Designing a minibinder against the Ves protein

The target is Ves, the various environmental stresses-induced protein, from Flavobacteriales. The sequence used here may be one domain of it.

Target sequence: MKYIKISKQHITPSIWDGGKTFEYFIYPPETNYAKRDFLFRISAASIEKEPSIFTRFENFQRFLVMLDNDLNIRRNDKIEHYSQQDVFVFDSNDEIVSHSLGNDFNVMVSKSVAFSKVEILTEFNHSIADFIFVFAKVETEIQLNNQKITLEVDDLLVIENLSQQEISVKSQQKIICSFIKI

Starting binder, 72 residues: SSKTFKATVLLVLNDYKGEPQGFPFDFGFENEDESKLEAELRELIEEFVAYFIRQFERIQERLKNGEKFPNH

Structure prediction before any mutation:
């Protein structure tokens, strides 16, 4: 297994009309968000204007976790509310109007991907994912197999496990874990 | 038994204004075959650095041209 630790402060954000986006990872690495030619993308965003209309596009499932505020939205003409402990799962083609400011963690996965899951947890023992992403909402020390790794706030640990090695993760604090099998 | 290896790489890139920007990255891996550690470390670093440079250059080109990015 291989890993990379990525800190938000080292990502140059993409600035848009209502906020900014920090792209941590896109796969395959030669692909591009604007072209929609990727299998999955891991990002964080700051929503700085209310209301905010999410970009609509086809063929992706999205996972969103609010980091510092609750989410109040109109989704396809229905009013919905999500807490910071919820994983909001939606279609990339849903009509979303957000009335919440703040920071979120976002995972976009092509519907062609065999398996994807996002969970808020403190530990797991993994068996099948090719990629595992560990996001720290707060500073935490994690035990990755026999290694201790400190994650600062908004750090992402990218774990590539194409060889399907047994992986165990234990964290002192809750972490957002994304599991993807391609 | 598994062996572990860690590396920190500082990448320095010029932005579109010609000013240097520094980016530290921490890498690690675990393998039972110690003879593969150096090759796997090199491969991981090279792949990620190539990806990061491509993303950095894409963003710099859009900034230089005054182009906006897609919404969230």
């Amino acid at each position: 297994m291989k890993y990379i630790k990525i800190s938000k402060q080292h990502i140059t954000p993409s600035i848009w009309d209502g906020g900014k986006t920090f792209e941590y990872f896109i796969y395959p690495p030669e692909t591009n968000y604007a072209k929609r030619d990727f299998l999955f993308r891991i990002s964080a965003a700051s929503i700085e204007k209310e209301p905010s209309i999410f970009t609509r596009f086809e063929n992706f499932q999205r996972f969103l976790v609010m980091l510092d505020n609750d989410l109040n939205i109109r989704r396809n003409d229905k009013i919905e509310h999500y807490s910071q402990q919820d994983v909001f799962v939606f279609d990339s083609n849903d009509e979303i109007v957000s009335h919440s400011l703040g920071n979120d963690f976002n995972v976009m996965v092509s519907k062609s991907v065999a398996f994807s899951k996002v969970e808020i947890l403190t530990e797991f023992n993994h068996s099948i994912a090719d990629f595992i992403f560990v996001f720290a909402k707060v500073e935490t020390e994690i035990q990755l197999n026999n290694q201790k790794i400190t994650l600062e706030v908004d750090d992402l640990l990218v774990i590539e496990n194409l060889s399907q090695q047994e992986i165990s993760v234990k964290s002192q604090q809750k972490i957002i874990c994304s599991f993807i099998k391609i | 038994s598994s062996k572990t290896f860690k590396a920190t790489v500082l990448l320095v890139l010029n932005d579109y204004k010609g000013e240097p920007q520094g980016f530290p990255f921490d890498f690690g891996f675990e393998n039972e075959d110690e003879s593969k550690l150096e090759a796997e470390l090199r491969e991981l670093i090279e792949e990620f650095v190539a990806y990061f440079i491509r993303q950095f250059e894409r963003i710099q080109e859009r900034l230089k041209n005054g182009e906006k990015f897609p919404n969230h």

The site has three parts: the target's first strand (M1 to I6), a middle surface around target H10 and E23 to P29, and a pocket lined by target W16, I47, F54 and D104. The binder pairs its second strand with the target's first, lays a helix over the middle, and reaches the pocket with its C-terminal loop.

All structures and binding effects described here are computed, and none is measured in a laboratory. Each round is compared with the template, meaning the best design so far, and its changes carry forward only where stated. Residues belong to the binder unless marked as the target's.

1. E43→D shortens a helix residue that forms a salt bridge with target K2. Predicted affinity is about the same, and the template stays. D43 has no steady contact with the target, and H72 loses a backbone hydrogen bond to target R62. The salt bridge probably contributes little.

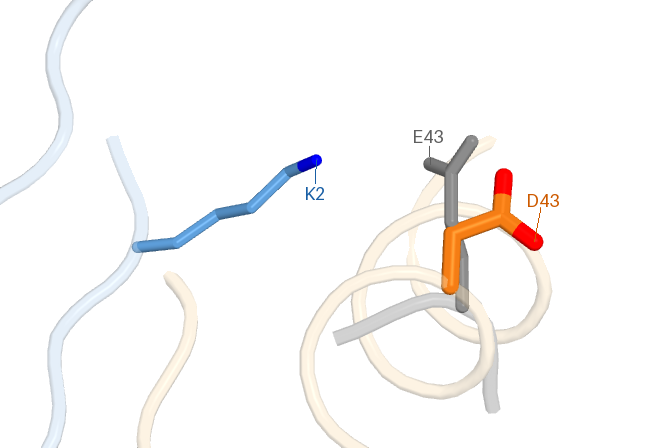
E43→D beside target K2, with the old side chain gray, the new one orange and the target in blue. The close-ups each come from a single predicted structure, whose polar contacts are dashed; the description keeps to bonds found in a majority of the models.

2. E30→K reverses a charge on the second strand, where the glutamate pairs with the backbone of target M1 and hydrogen bonds to target N145 and Q165. Computed binding goes down sharply. The variant cannot be placed reliably on the target. Lysine cannot accept hydrogen bonds as glutamate does, and its charge may suit the target's positive N-terminal end poorly.

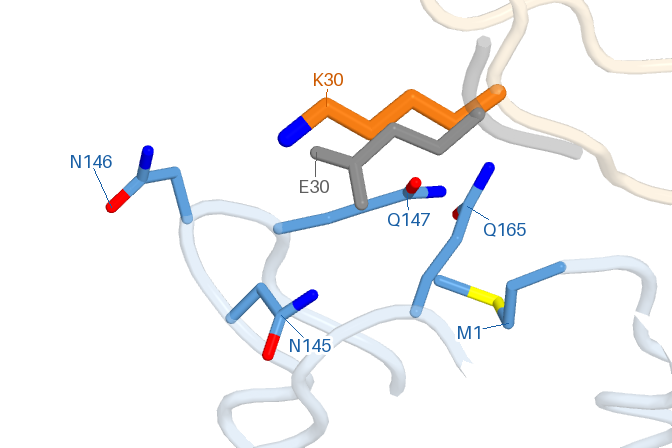
E30→K with target M1, N145 and Q165.

3. F48→I replaces a helix ring that rests on target I4 and I6. The change is expected to hurt. No dependable model of the complex emerges, but a shorter, branched side chain may fail to reach this hydrophobic patch.

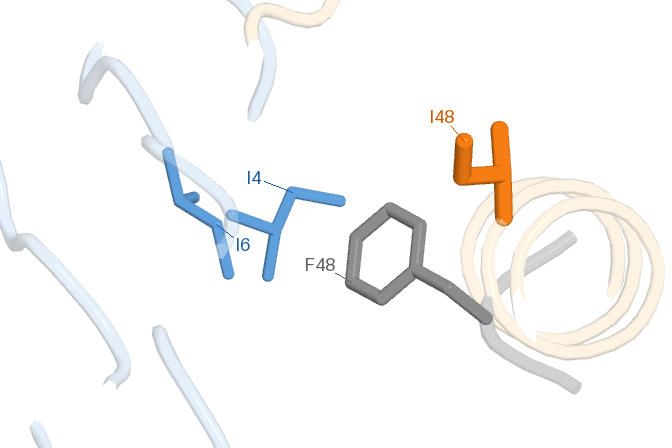
F48→I beside target I4 and I6.

4. E30→Y/N71→M alters both ends of the interface. E30 meets target M1, N145 and Q165, while loop residue N71 lies against target W16 and bonds through its backbone to target Y33 and T55. Predicted affinity falls. The bound arrangement is uncertain, and the loss cannot be assigned to either change alone.

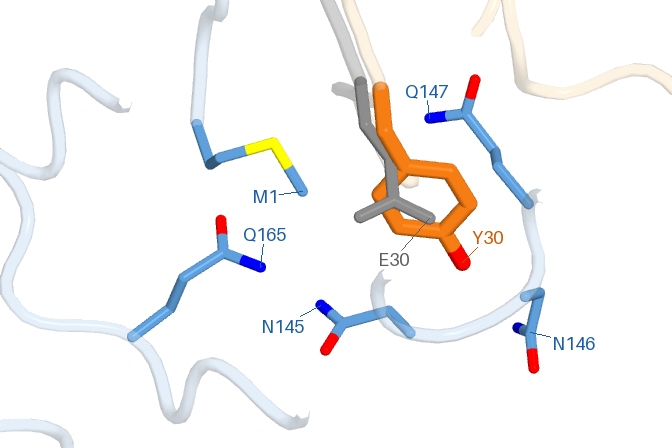
E30→Y with target M1, N145 and Q165.

5. G28→I/H72→I replaces a strand glycine paired with target Y3 and the terminal histidine, which fills the pocket and hydrogen bonds to target D104 and R62. The pair is computed to be strongly unfavorable, and no convincing complex results. Crowding at the strand or loss of the polar ring from the pocket could each be responsible.

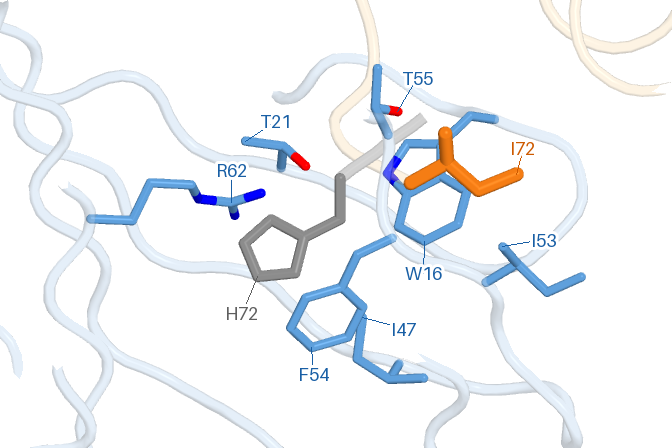
H72→I among target W16, I47, F54 and R62.

6. F23→N puts a small amide in place of a second-strand ring that leans on target H10. Predicted affinity falls steeply. The variant's position on the target is unresolved, though loss of aromatic packing against the histidine is a plausible cause.

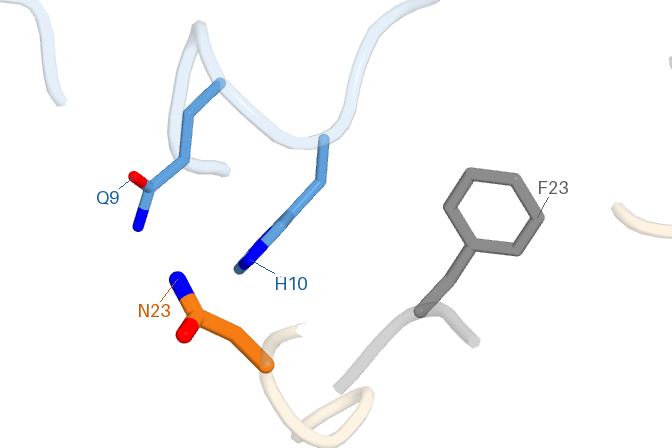
F23→N laid onto the template's pose, near target Q9 and H10.

7. P24→I/F69→E changes a strand proline touching target H10 and a loop phenylalanine lying on target S14 and I15. Computed binding goes up greatly, and both changes enter the template. I24 still touches target H10, while E69 hydrogen bonds to target S14 and pairs with the backbone of target I15. N71 and H72 gain bonds to the target backbone at I53 and T55, and E47 reaches target P29. Isoleucine probably suits a strand better than proline, and glutamate may seat the loop, but their shares cannot be separated.

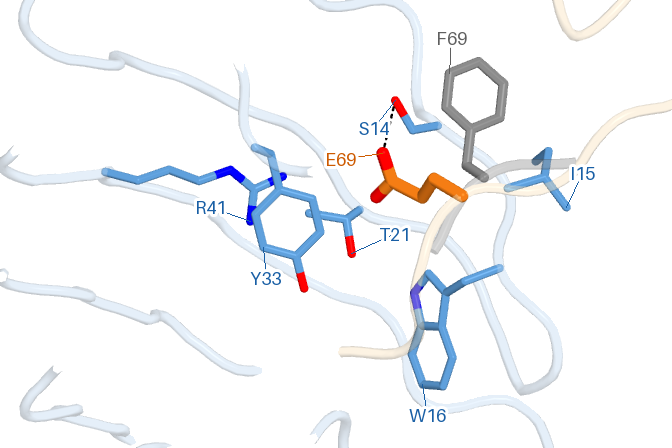
F69→E with target S14, I15, Y33 and R41.

8. F52→K replaces a helix ring that only grazes target H10. Predicted affinity rises by a large margin, and K52 is carried forward. The lysine hydrogen bonds to the backbone of target E23 and Y24, likely because its long chain brings a donor to carbonyls that a phenyl ring cannot satisfy. I24 gains a backbone bond to target H10, F25 meets target I6, and F48 reaches target F25, although D26 loses its salt bridge to target K5 in this model.

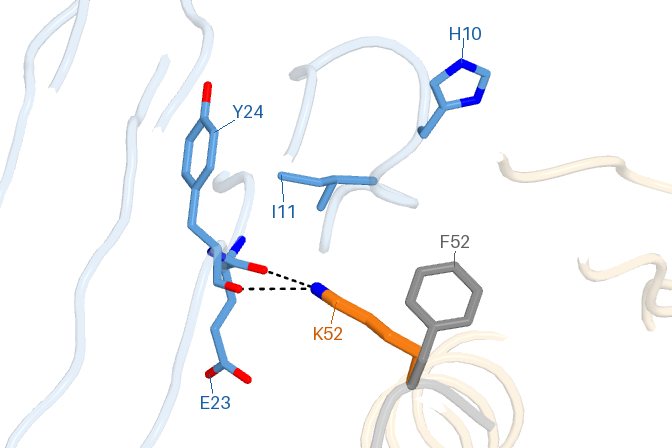
F52→K with target H10, E23 and Y24.

9. I59→F enlarges a helix residue that sits against target T12. Computed binding goes down. The ring touches target P13 as well, but K52 loses its bond to target Y24. The added bulk may nudge the helix out of position.

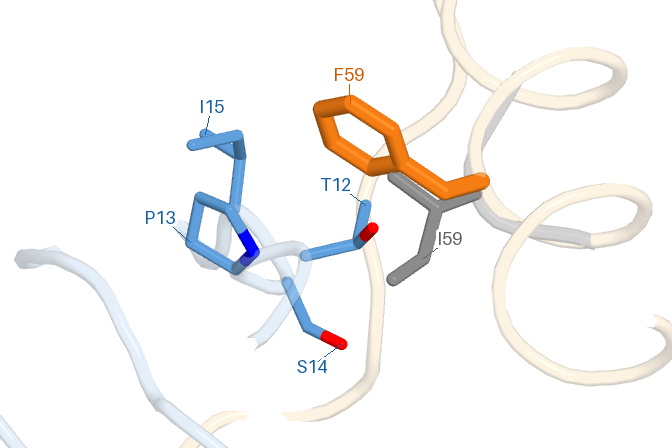
I59→F beside target T12 and P13.

10. F23→E swaps the ring on target H10 for an acid. This is computed to be unfavorable. The glutamate keeps that contact and adds a hydrogen bond to target T12, yet K52 loses its bonds to the target backbone. Together with round 6, this suggests that polar side chains cannot supply the packing needed here.

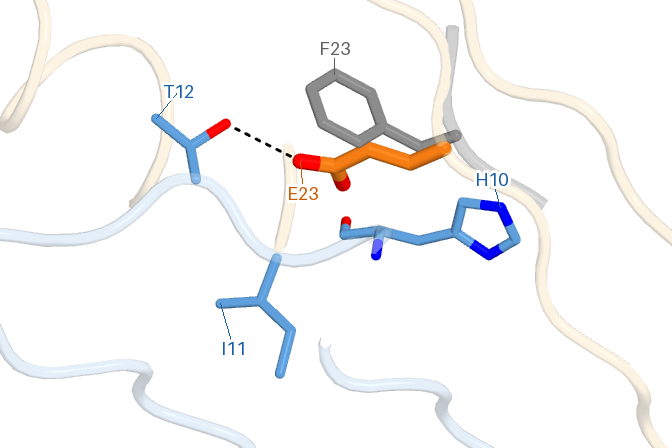
F23→E near target H10, I11 and T12.

11. G28→D adds a side chain to the glycine paired with target Y3. Predicted affinity falls. The aspartate preserves the pairing and hydrogen bonds to target Y3 and Q147, but T4, F25 and D26 lose their packing against target Q147, I6 and K5, respectively. A side chain here seems to disturb the strand's fit, which is also consistent with round 5.

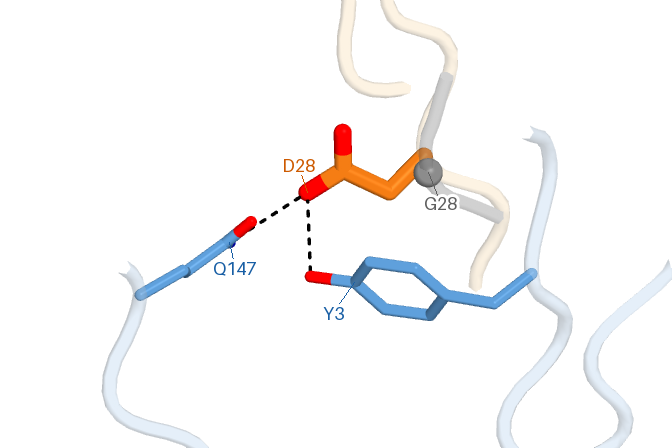
G28→D with target Y3 and Q147.

12. L44→F places a ring where the helix touches target K2 and I4. Computed binding is essentially unchanged, and leucine stays. F44 also reaches target Y3 and E160, while E40 loses contact with target K2. There appears to be room for more bulk but little reward for it.

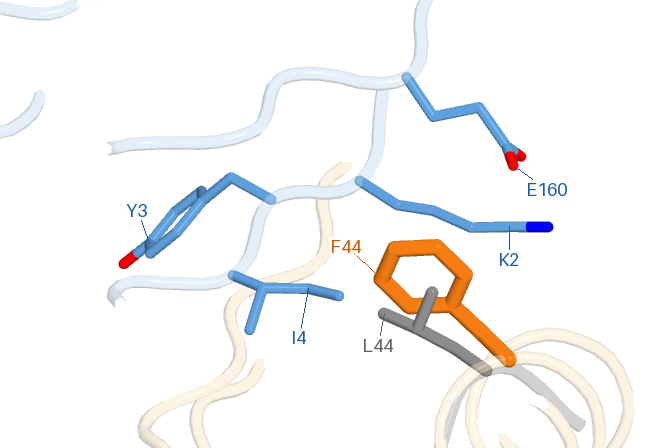
L44→F among target K2, Y3, I4 and E160.

13. D26→A/Y51→I changes a strand residue paired with target K5 and a helix tyrosine that covers target F25, I26 and P29 and hydrogen bonds to target E23 and I26. The combination is expected to hurt badly. A26 keeps the contacts of D26, whereas I51 touches only target P29, and E40, E47 and F48 each lose some packing. The contacts point toward the tyrosine, but neither change is tested alone.

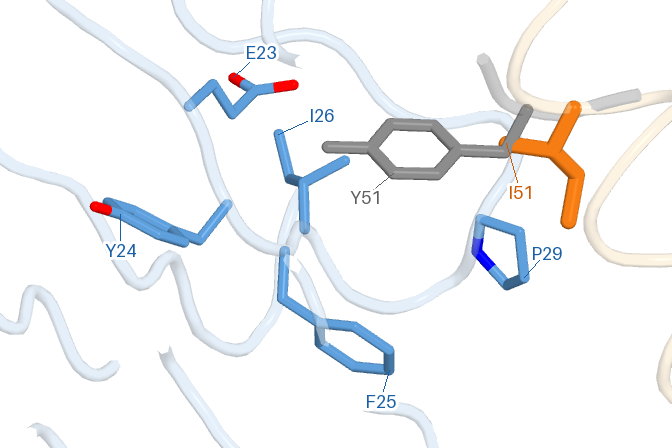
Y51→I with target E23, F25, I26 and P29.

14. F29→V shrinks a second-strand residue lying against target K2. Predicted affinity rises, and V29 joins the template. Valine touches the same residue, so the contacts do not explain the gain. Its preference for strand conformations may play a part.

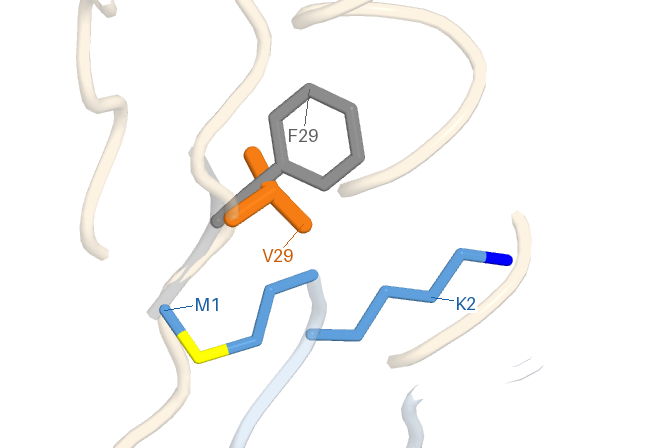
F29→V beside target M1 and K2.

15. I59→E puts an acid at the helix position on target T12. Predicted affinity holds roughly level, and isoleucine is kept. E59 retains that contact and hydrogen bonds to target S14, but E69 loses its own bond to that serine and K52 loses its bond to target Y24. The gains and losses may cancel.

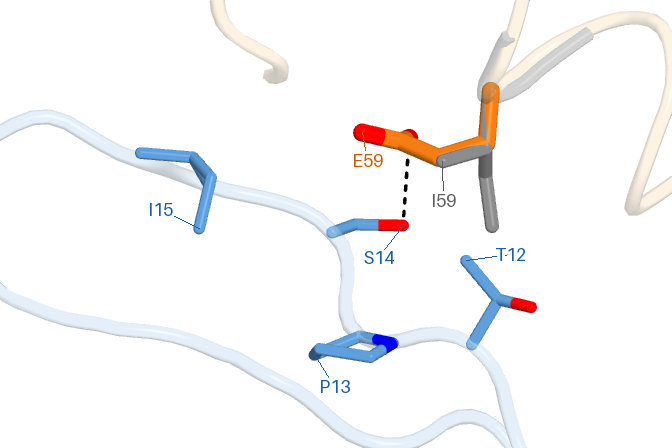
I59→E near target T12 and S14.

16. F27→I/K68→D changes a strand ring on target I4 and a loop lysine that lies along target I15 and W16, forming a salt bridge with target D17 while sitting near the like charge of target K49. Computed binding goes down. I27 still meets target I4, but D68 retains only target W16. K52 loses its bonds to the target backbone, although E43 and N71 gain polar contacts. The broken salt bridge and the smaller strand residue could both contribute.

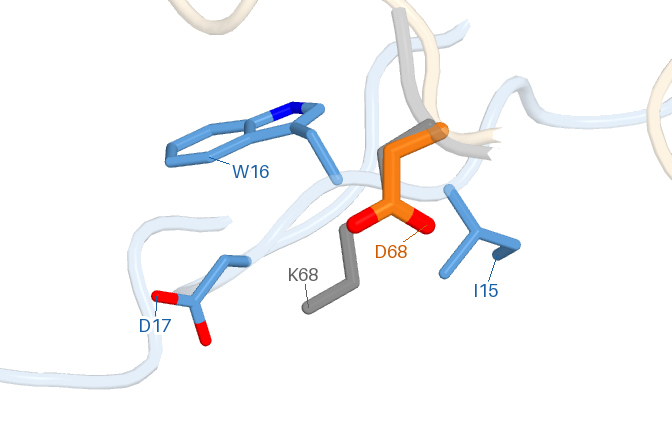
K68→D with target I15, W16 and D17.

The best design overall is the template from round 14. It carries P24→I/F29→V/F52→K/F69→E, its interface is modelled with confidence, and its predicted binding is far better than that of the start.

Final sequence: SSKTFKATVLLVLNDYKGEPQGFIFDFGVENEDESKLEAELRELIEEFVAYKIRQFERIQERLKNGEKEPNH

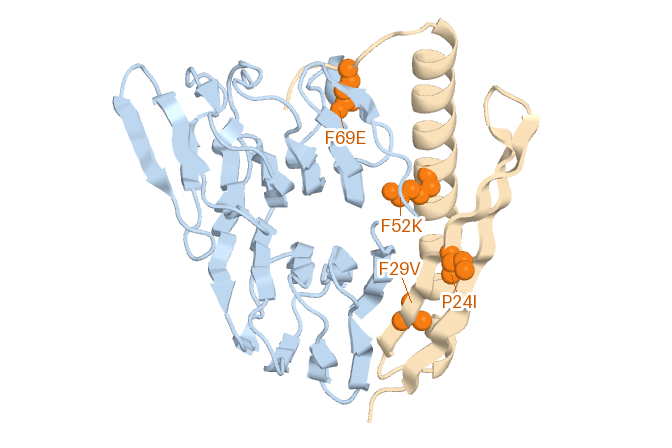
The whole final complex, with the target pale blue, the binder pale orange and the side chains that differ from the start as orange spheres.

The predictions favor a binder that holds all three parts of the site. Along the strand, positions 26, 28 and 30 pair with the backbone of target K5, Y3 and M1. The preferred side chains are an aromatic ring at 23 against target H10, glycine at 28, valine at 29 and glutamate at 30. Isoleucine at 24 is favored jointly with glutamate at 69.

On the helix, the predictions favor phenylalanine at 48 over target I4 and I6, and a long hydrogen bond donor, lysine, at 52 for the backbone of target E23 and Y24. Tyrosine at 51 offers both packing and a hydrogen bond. In the loop, K68 pairs with target D17, E69 meets target S14 and R41, N71 rests on target W16, and H72 fills the pocket. Support for Y51 and these loop residues comes only from paired changes. Positions 43 and 44 tolerate the similar side chains tried, and 59 accepts glutamate.

The predictions argue against polar residues at 23, an added side chain at 28, a positive charge at 30, a smaller residue at 48 and a bulky ring at 59. They also warn against judging a change by its new contacts alone: several variants add one locally while loosening the strand or K52, and their computed binding is no better and often worse.